# Fitting a nanobody to a helical patch on UreF

How does a binder cover a small nonpolar surface that has charged side chains all around it? Burying hydrocarbon is generally rewarding, but taking water away from a charge is costly unless a polar partner replaces it. This site on the bacterial urease accessory protein UreF poses both problems at once. All structures and changes in binding described here come from computation, and none has been measured.

Target sequence: MSTDPLLSLLQFADGLFPSGGYAHSFGLEYYVQAGEVRDPAGVEAFVHAHLEGAAGPCDAVAVVAALTLGDREDLDGCLSLDETLDAMKPVAEFREASRQMGRQTLRVAATVTDHPMLRAVSELVEAGRTPGHHPLAFGLAGSALGWPAEAAARAYLYSTAALLVGAALRLLPLGQLDGQRILRAAAPLIERLARETEGKGPADLWSFAPGIEIAGMRHARLDARLFRS

Starting nanobody: QVQLQESGGGLVQPGGSLRLSCAASGFTGITLRMSWVRQAPGEGREWVSVIRTSGGRTYYVDSVKGRFTIARDNVKNTLYLLMDSLKSDDTAVYYCAKRVFSVERGLLDYWGQGTQVTVSS

Computed backbone of the complex, before any changes:
């Protein structure tokens, strides 16, 4: 049997995937308005801080955990993971961004795969019984589509980096080549963080990005803004 | 009001074949998987075969691999077990089982009443 997940990984990680992620900067907009991020180097530093402090140790671990839970058809485990993800996101705008992107991802994934686990979780989200965070939705899609766990983590981290770069291109006078250089520079970090998800589960979710969290709280108070977070 | 009804059992000689059917009715939730489970006289229940709803992934206990085939007809809401090359050791009551999720009831396993398969010379 030849089961190459490449096309579905490209589909779900692509910038055109309808997750609604384009509406979010995850605190970058605050840094730009405050004058703290001004150029490609500043954007690269922000992307690395986000991946190292939040997306890697929290969200990518949750993606791998969700993939395993989906493979085991463990609905109760999925709800518990979702609750943990919700608690790990104290910044209101980041928590809502994760819920919104997760609901969109879940809807698309359930529709195109018709997978019973995705349908079941989608129904629970619609009933208000679980938040529906993005890493859970992404990992369950990976289970339904047969993605290897490390590949799912890489795709999630790459997609996150690409969304942040996309936000930067709309906030700063940067060219498309700058964006590509930043993404290329992030590759070794993405590879390392994806490897670091190995052997981790729901009890191992961790996050430490206090500067970004403060920026996210301050973003809510901006007078003029392009992004929901 | 939910019901699983097995049929197709009976008496057959060694080397013979049977097709078991399990008709499902009254279910409104999301089916995650369906199974055939058998219980021989004086023994515990044994999972014979499992089919997951999406992807068609199947499992067979070693003693029946290559002889039994599980299949679903989603249009008829019917699960099948095609049993070939039957042996006396296959004599048992065969049950259909269905794992179903709904928001109202959560995750539940439902069982049919069973159908007798007897393999004897």

Residues are numbered sequentially along each chain, without an antibody numbering scheme.

UreF offers a helical face made of Pro116, Met117, Arg119, Ala120, Glu123, Leu124 and Ala127, with Leu75 and the loop residues Glu73, His115 and Arg129 nearby. In the starting nanobody, Ile30 and Leu32 of CDR1 rest on that face, as do Phe101 and Val103 of CDR3. The binder's Arg33 and Arg52 form salt bridges with the target's Glu73. Each mutant is made from the best design so far and compared with it.

## The ends of the helix and the edge of CDR1

The double swap S54G/V103L is computed to be favorable. In CDR2, Ser54 lies against the target's His115 and Pro116, whereas glycine only grazes them. In CDR3, Val103 meets just the target's Glu123, while the longer leucine also reaches Leu124 and Ala127 and makes a backbone hydrogen bond to Arg129. It is tempting to credit the leucine, but this mutant alone cannot separate the swaps. Both are carried forward.

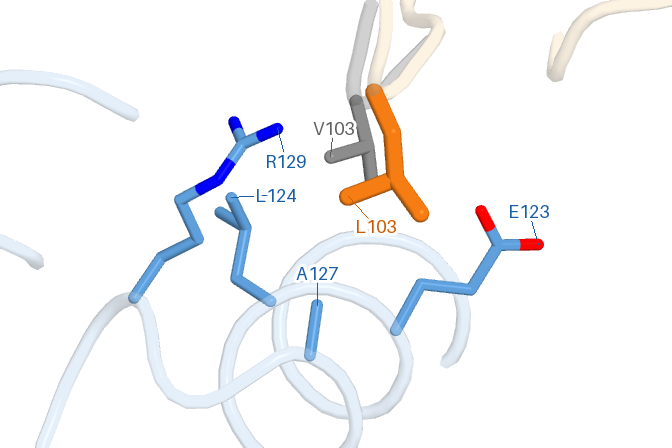
The V103L swap beside UreF's Glu123, Leu124, Ala127 and Arg129, with the old side chain in gray, the new one in orange and target residues in blue. The close-ups each come from a single predicted structure, whose polar contacts are dashed; the text goes by what most predictions agree on, which may be fewer bonds.

T31Y, in CDR1, is predicted to be very harmful and is not kept. Threonine and tyrosine alike only brush the target's Pro116, so the ring adds little interface. Elsewhere, the binder's Leu32 leaves Met117, Arg33 loses its salt bridge to Glu73, and Arg52 loses a hydrogen bond to the backbone of Asp71. New contacts from Gly54 to the target's His115 and from Leu107 to its Leu75 apparently do not compensate. The bulky ring may change how the loops sit.

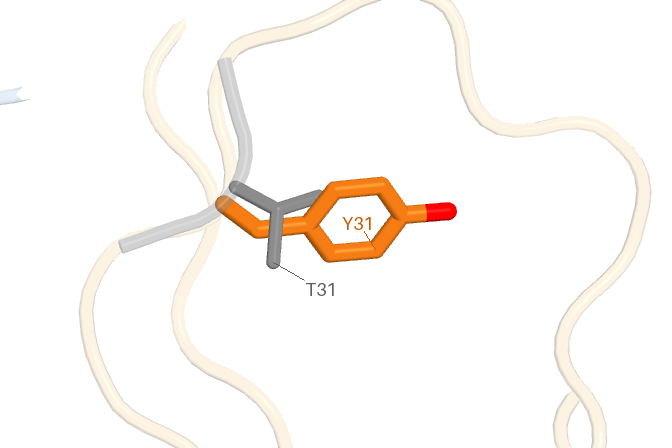
The T31Y swap, with no target residue near enough to be drawn.

Restoring valine with L103V is predicted to be harmless, though no improvement, so Leu103 stays. Valine holds on to the target's Glu123 and Ala127 but gives up Leu124 and the hydrogen bond to Arg129. Since this mutant differs from the start only by S54G, the glycine probably accounts for most of the earlier gain. Its sparse contacts do not explain why, although glycine can adopt backbone shapes that strain other residues.

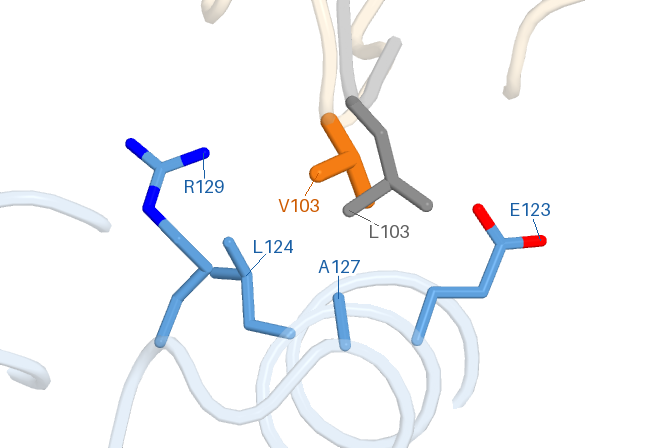
The L103V swap next to UreF's Glu123, Leu124, Ala127 and Arg129.

L32T/L103D is computed to be strongly unfavorable. The mutant cannot be placed reliably on UreF, so only the old contacts offer clues. Leu32 lies against the target's Glu73 and Met117, and threonine would offer less nonpolar surface there. Aspartate at 103 would bring a negative charge beside the target's Glu123. Either swap could be responsible, and neither is retained.

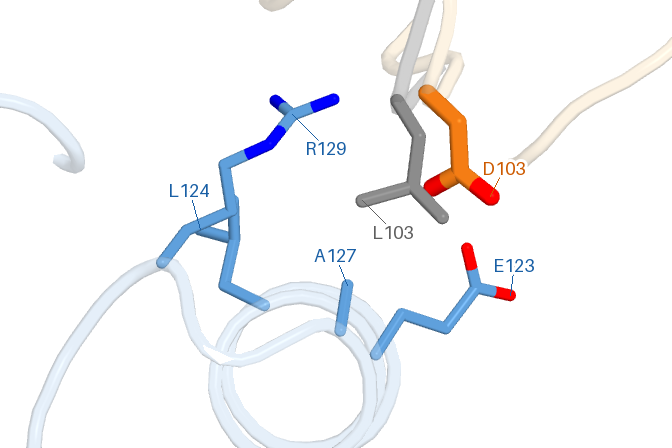
The L103D swap, with the mutant laid onto the earlier design's pose, near UreF's Glu123, Leu124, Ala127 and Arg129.

## The arginines facing the acidic loop

For R33L/G54D, the prediction is very harmful, and no dependable binding geometry emerges. Leucine cannot form the salt bridge that Arg33 makes with the target's Glu73. Aspartate adds a charged side chain where Gly54 skims His115 and Pro116, close to the target's Asp114. Both swaps make the binder more negative opposite an acidic surface, a plausible cause, and both are dropped.

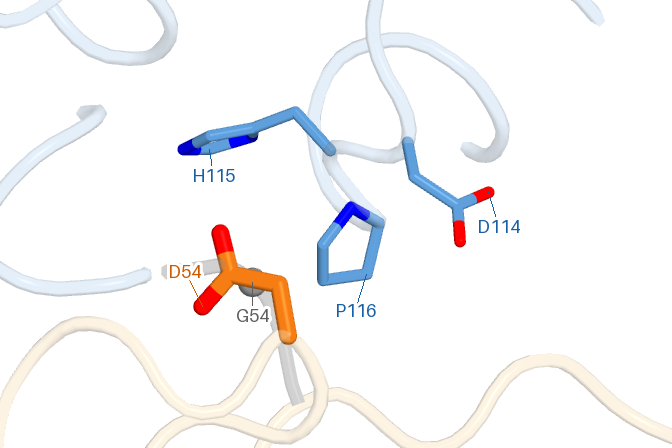
The G54D swap alongside UreF's Asp114, His115 and Pro116.

R52N/G54T, both in CDR2, is computed to be unfavorable and is set aside. Asn52 still touches the target's Glu73 but lacks the arginine's hydrogen bond to the Asp71 backbone, while Thr54 finds no lasting partner. The binder's Arg33 trades its salt bridge for backbone-mediated hydrogen bonds with the target's Arg72 and Glu73, and the Thr53 backbone also bonds to Glu73.

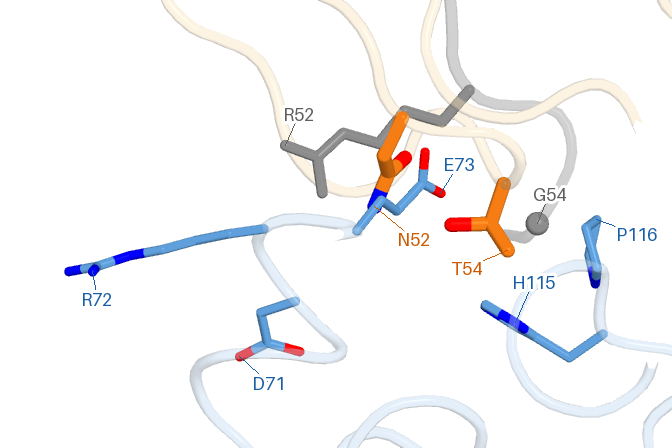
The R52N/G54T swaps with UreF's Asp71, Arg72, Glu73, His115 and Pro116.

On its own, R52N is computed to be neutral, and Arg52 remains. Here asparagine preserves both the contact with the target's Glu73 and the hydrogen bond to the Asp71 backbone. Arg33 again loses its salt bridge, while the backbones of Thr53 and Gly54 bond to Glu73 and Leu32 reaches the target's Leu75. The comparison points to G54T as the liability in the previous pair, consistent with position 54 preferring no side chain.

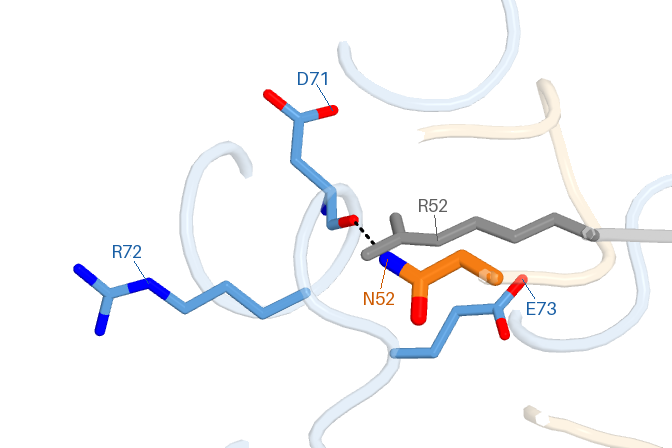
The R52N swap facing UreF's Asp71, Arg72 and Glu73.

## CDR1 on the helical face

L32Y/R57I is predicted to be very harmful, leaving no trustworthy model of the complex. In the best design so far, Arg57 of CDR2 forms a salt bridge with the target's Asp71 and a hydrogen bond to its backbone, and isoleucine's side chain can do neither. Tyrosine brings a ring and a hydroxyl to where Leu32 meets the target's Glu73 and Met117. The blame cannot be divided, and the pair is discarded.

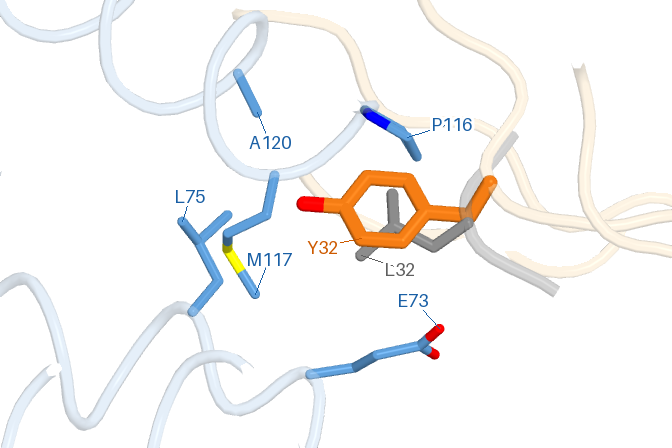
The L32Y swap among UreF's Glu73, Leu75, Pro116, Met117 and Ala120.

The swap I30L is computed to be strongly unfavorable. Ile30 spans the target's Pro116, Arg119, Ala120 and Glu123, but leucine keeps only Arg119 and Ala120. The side chains have the same atoms and differ in where they branch, which suggests that shape matters here beyond hydrophobicity. Isoleucine stays.

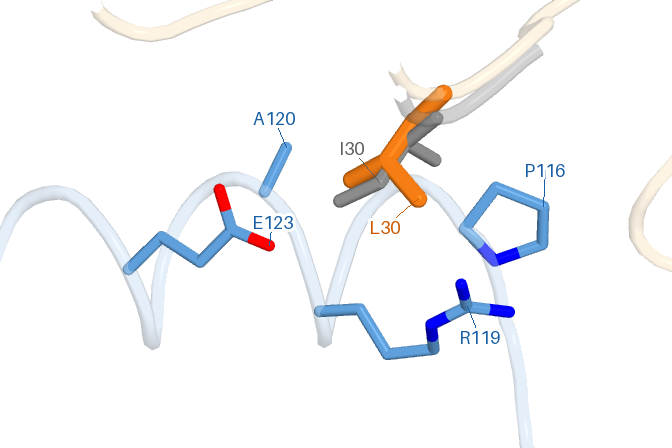
The I30L swap against UreF's Pro116, Arg119, Ala120 and Glu123.

The swap L32F is predicted to be helpful. Phenylalanine keeps leucine's contacts with the target's Glu73 and Met117 and extends to Pro116 and Ala120, so the broad ring probably covers the nonpolar center more fully. The binder's Leu107 also settles against the target's Leu75. Arg52 takes over the Glu73 salt bridge from Arg33 and releases the Asp71 backbone. This mutant becomes the best design so far.

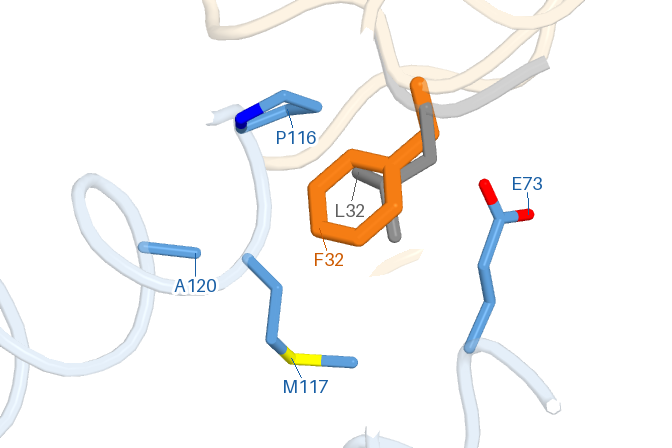
The L32F swap with UreF's Glu73, Pro116, Met117 and Ala120.

At the same position, F32H is computed to be highly unfavorable, and the binder's placement becomes uncertain. Histidine is also a flat ring, but it is smaller and much more polar. Its nitrogens would likely find few partners against the target's Pro116, Met117 and Ala120, which phenylalanine covers. Phe32 is retained.

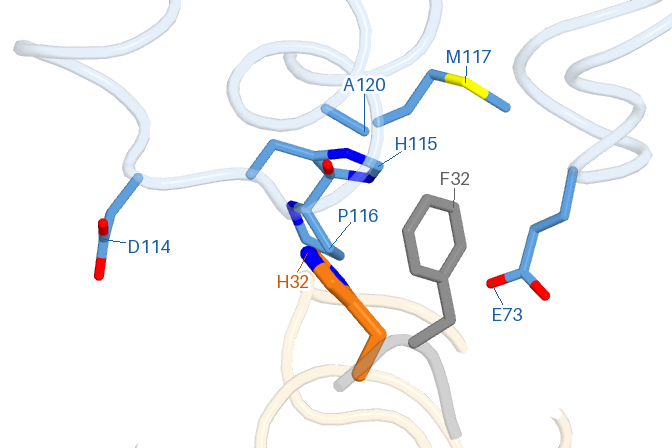
The F32H swap, with the mutant laid onto the earlier design's pose, near UreF's Glu73, Asp114, His115, Pro116, Met117 and Ala120.

## Around the rim of the patch

R52Y is predicted to be very harmful and is not adopted. Tyrosine leans on the target's Arg72 and Glu73 but cannot replace the salt bridge. The backbones of Thr53 and Gly54 bond to Glu73 and Phe32 reaches the target's Leu75, while Ile30 slips off Glu123. Lost charge may not be the whole explanation, because asparagine is tolerated at 52 in the Leu32 design. Perhaps the ring is too bulky, or the arginine matters more now that it holds the bridge.

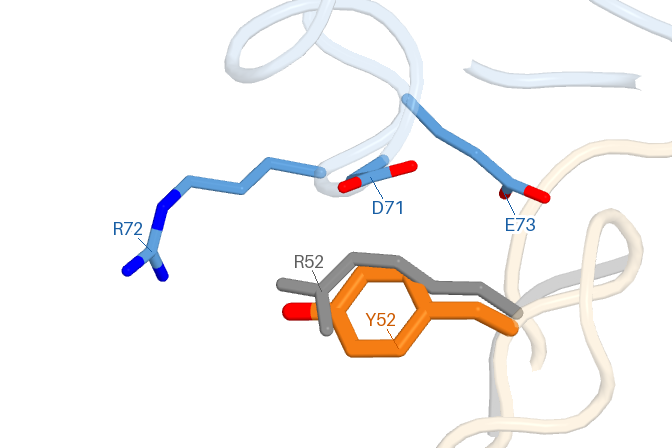
The R52Y swap, with the old binder laid onto the new pose, beside UreF's Asp71, Arg72 and Glu73.

The combination R52Y/L103V is likewise computed to be strongly unfavorable and is rejected. Tyr52 touches the target's Glu73 without pairing with its charge, and the same shifts appear elsewhere. Val103 keeps the target's Glu123 and gains a backbone hydrogen bond to Arg129, but loses Leu124 and Ala127. Given how each swap fares alone, tyrosine is the likelier cause.

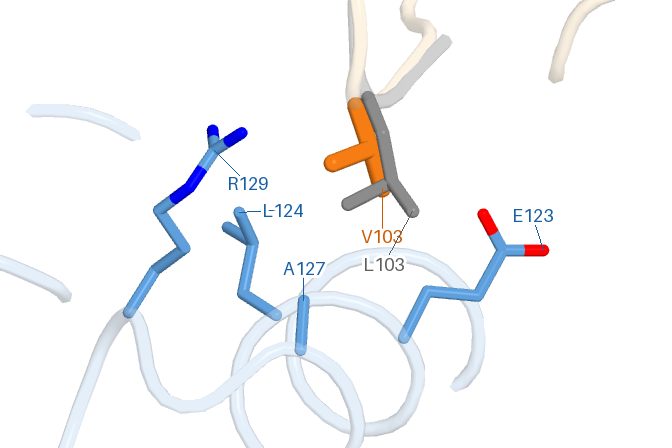
The L103V swap shown with UreF's Glu123, Leu124, Ala127 and Arg129.

In CDR1, I30N/T31Y is predicted to be very harmful. Asn30 keeps none of isoleucine's steady contacts with the helix, and Tyr31 only skims the target's Arg119. Phe32 also loses Ala120, and new salt bridges from the binder's Arg33 and Arg99 to Glu73 do not rescue the mutant. Losing the isoleucine plausibly hurts, but T31Y is damaging by itself, so the share due to I30N is unknown. Neither is kept.

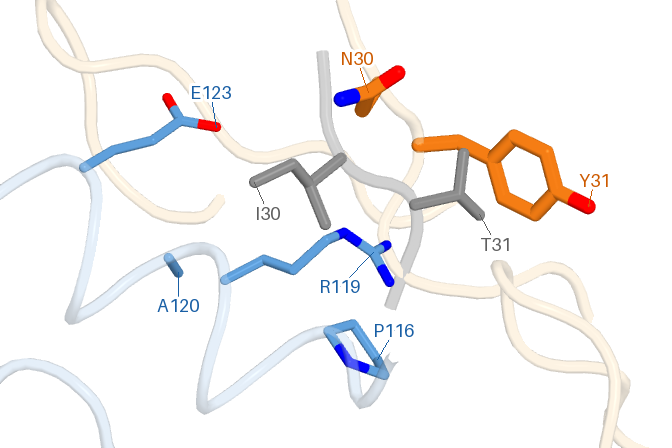
The I30N/T31Y swaps near UreF's Pro116, Arg119, Ala120 and Glu123.

## The interface as a whole

The best design overall carries L32F/S54G/V103L. It is computed to be far more favorable than the start, and its interface is modelled with confidence.

Final nanobody: QVQLQESGGGLVQPGGSLRLSCAASGFTGITFRMSWVRQAPGEGREWVSVIRTGGGRTYYVDSVKGRFTIARDNVKNTLYLLMDSLKSDDTAVYYCAKRVFSLERGLLDYWGQGTQVTVSS

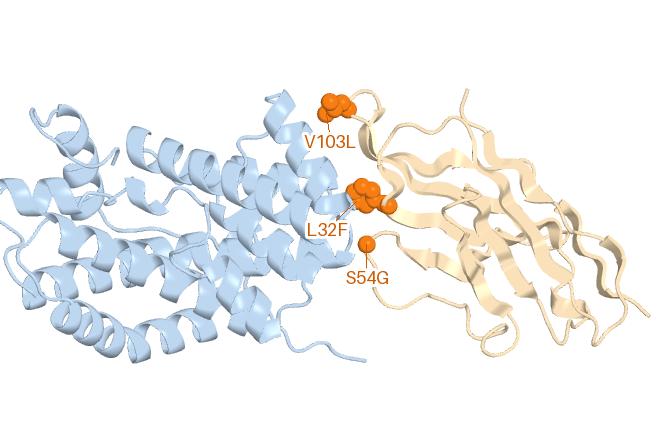
The whole final complex, with UreF in pale blue, the nanobody in pale orange and the side chains that differ from the start as orange spheres.

The predictions favor a binder that covers UreF's helical face with well-shaped nonpolar side chains: isoleucine at 30 and phenylalanine at 32. The binder's Phe101 and Leu107 extend that cover to the target's Leu75, and Thr53 rests on Pro116, though these positions are untested. Position 103 accepts leucine or valine. At the rim, the predictions favor glycine at 54 and arginine at 52, paired with the target's Glu73. Arg33 and Arg57 are prudent to keep, although the evidence comes only from double swaps.

The models argue against a polar ring at 32, altered branching at 30 and tyrosine at 31 or 52. More tentatively, they also discourage threonine at 54 and new negative charges beside this target's acidic residues.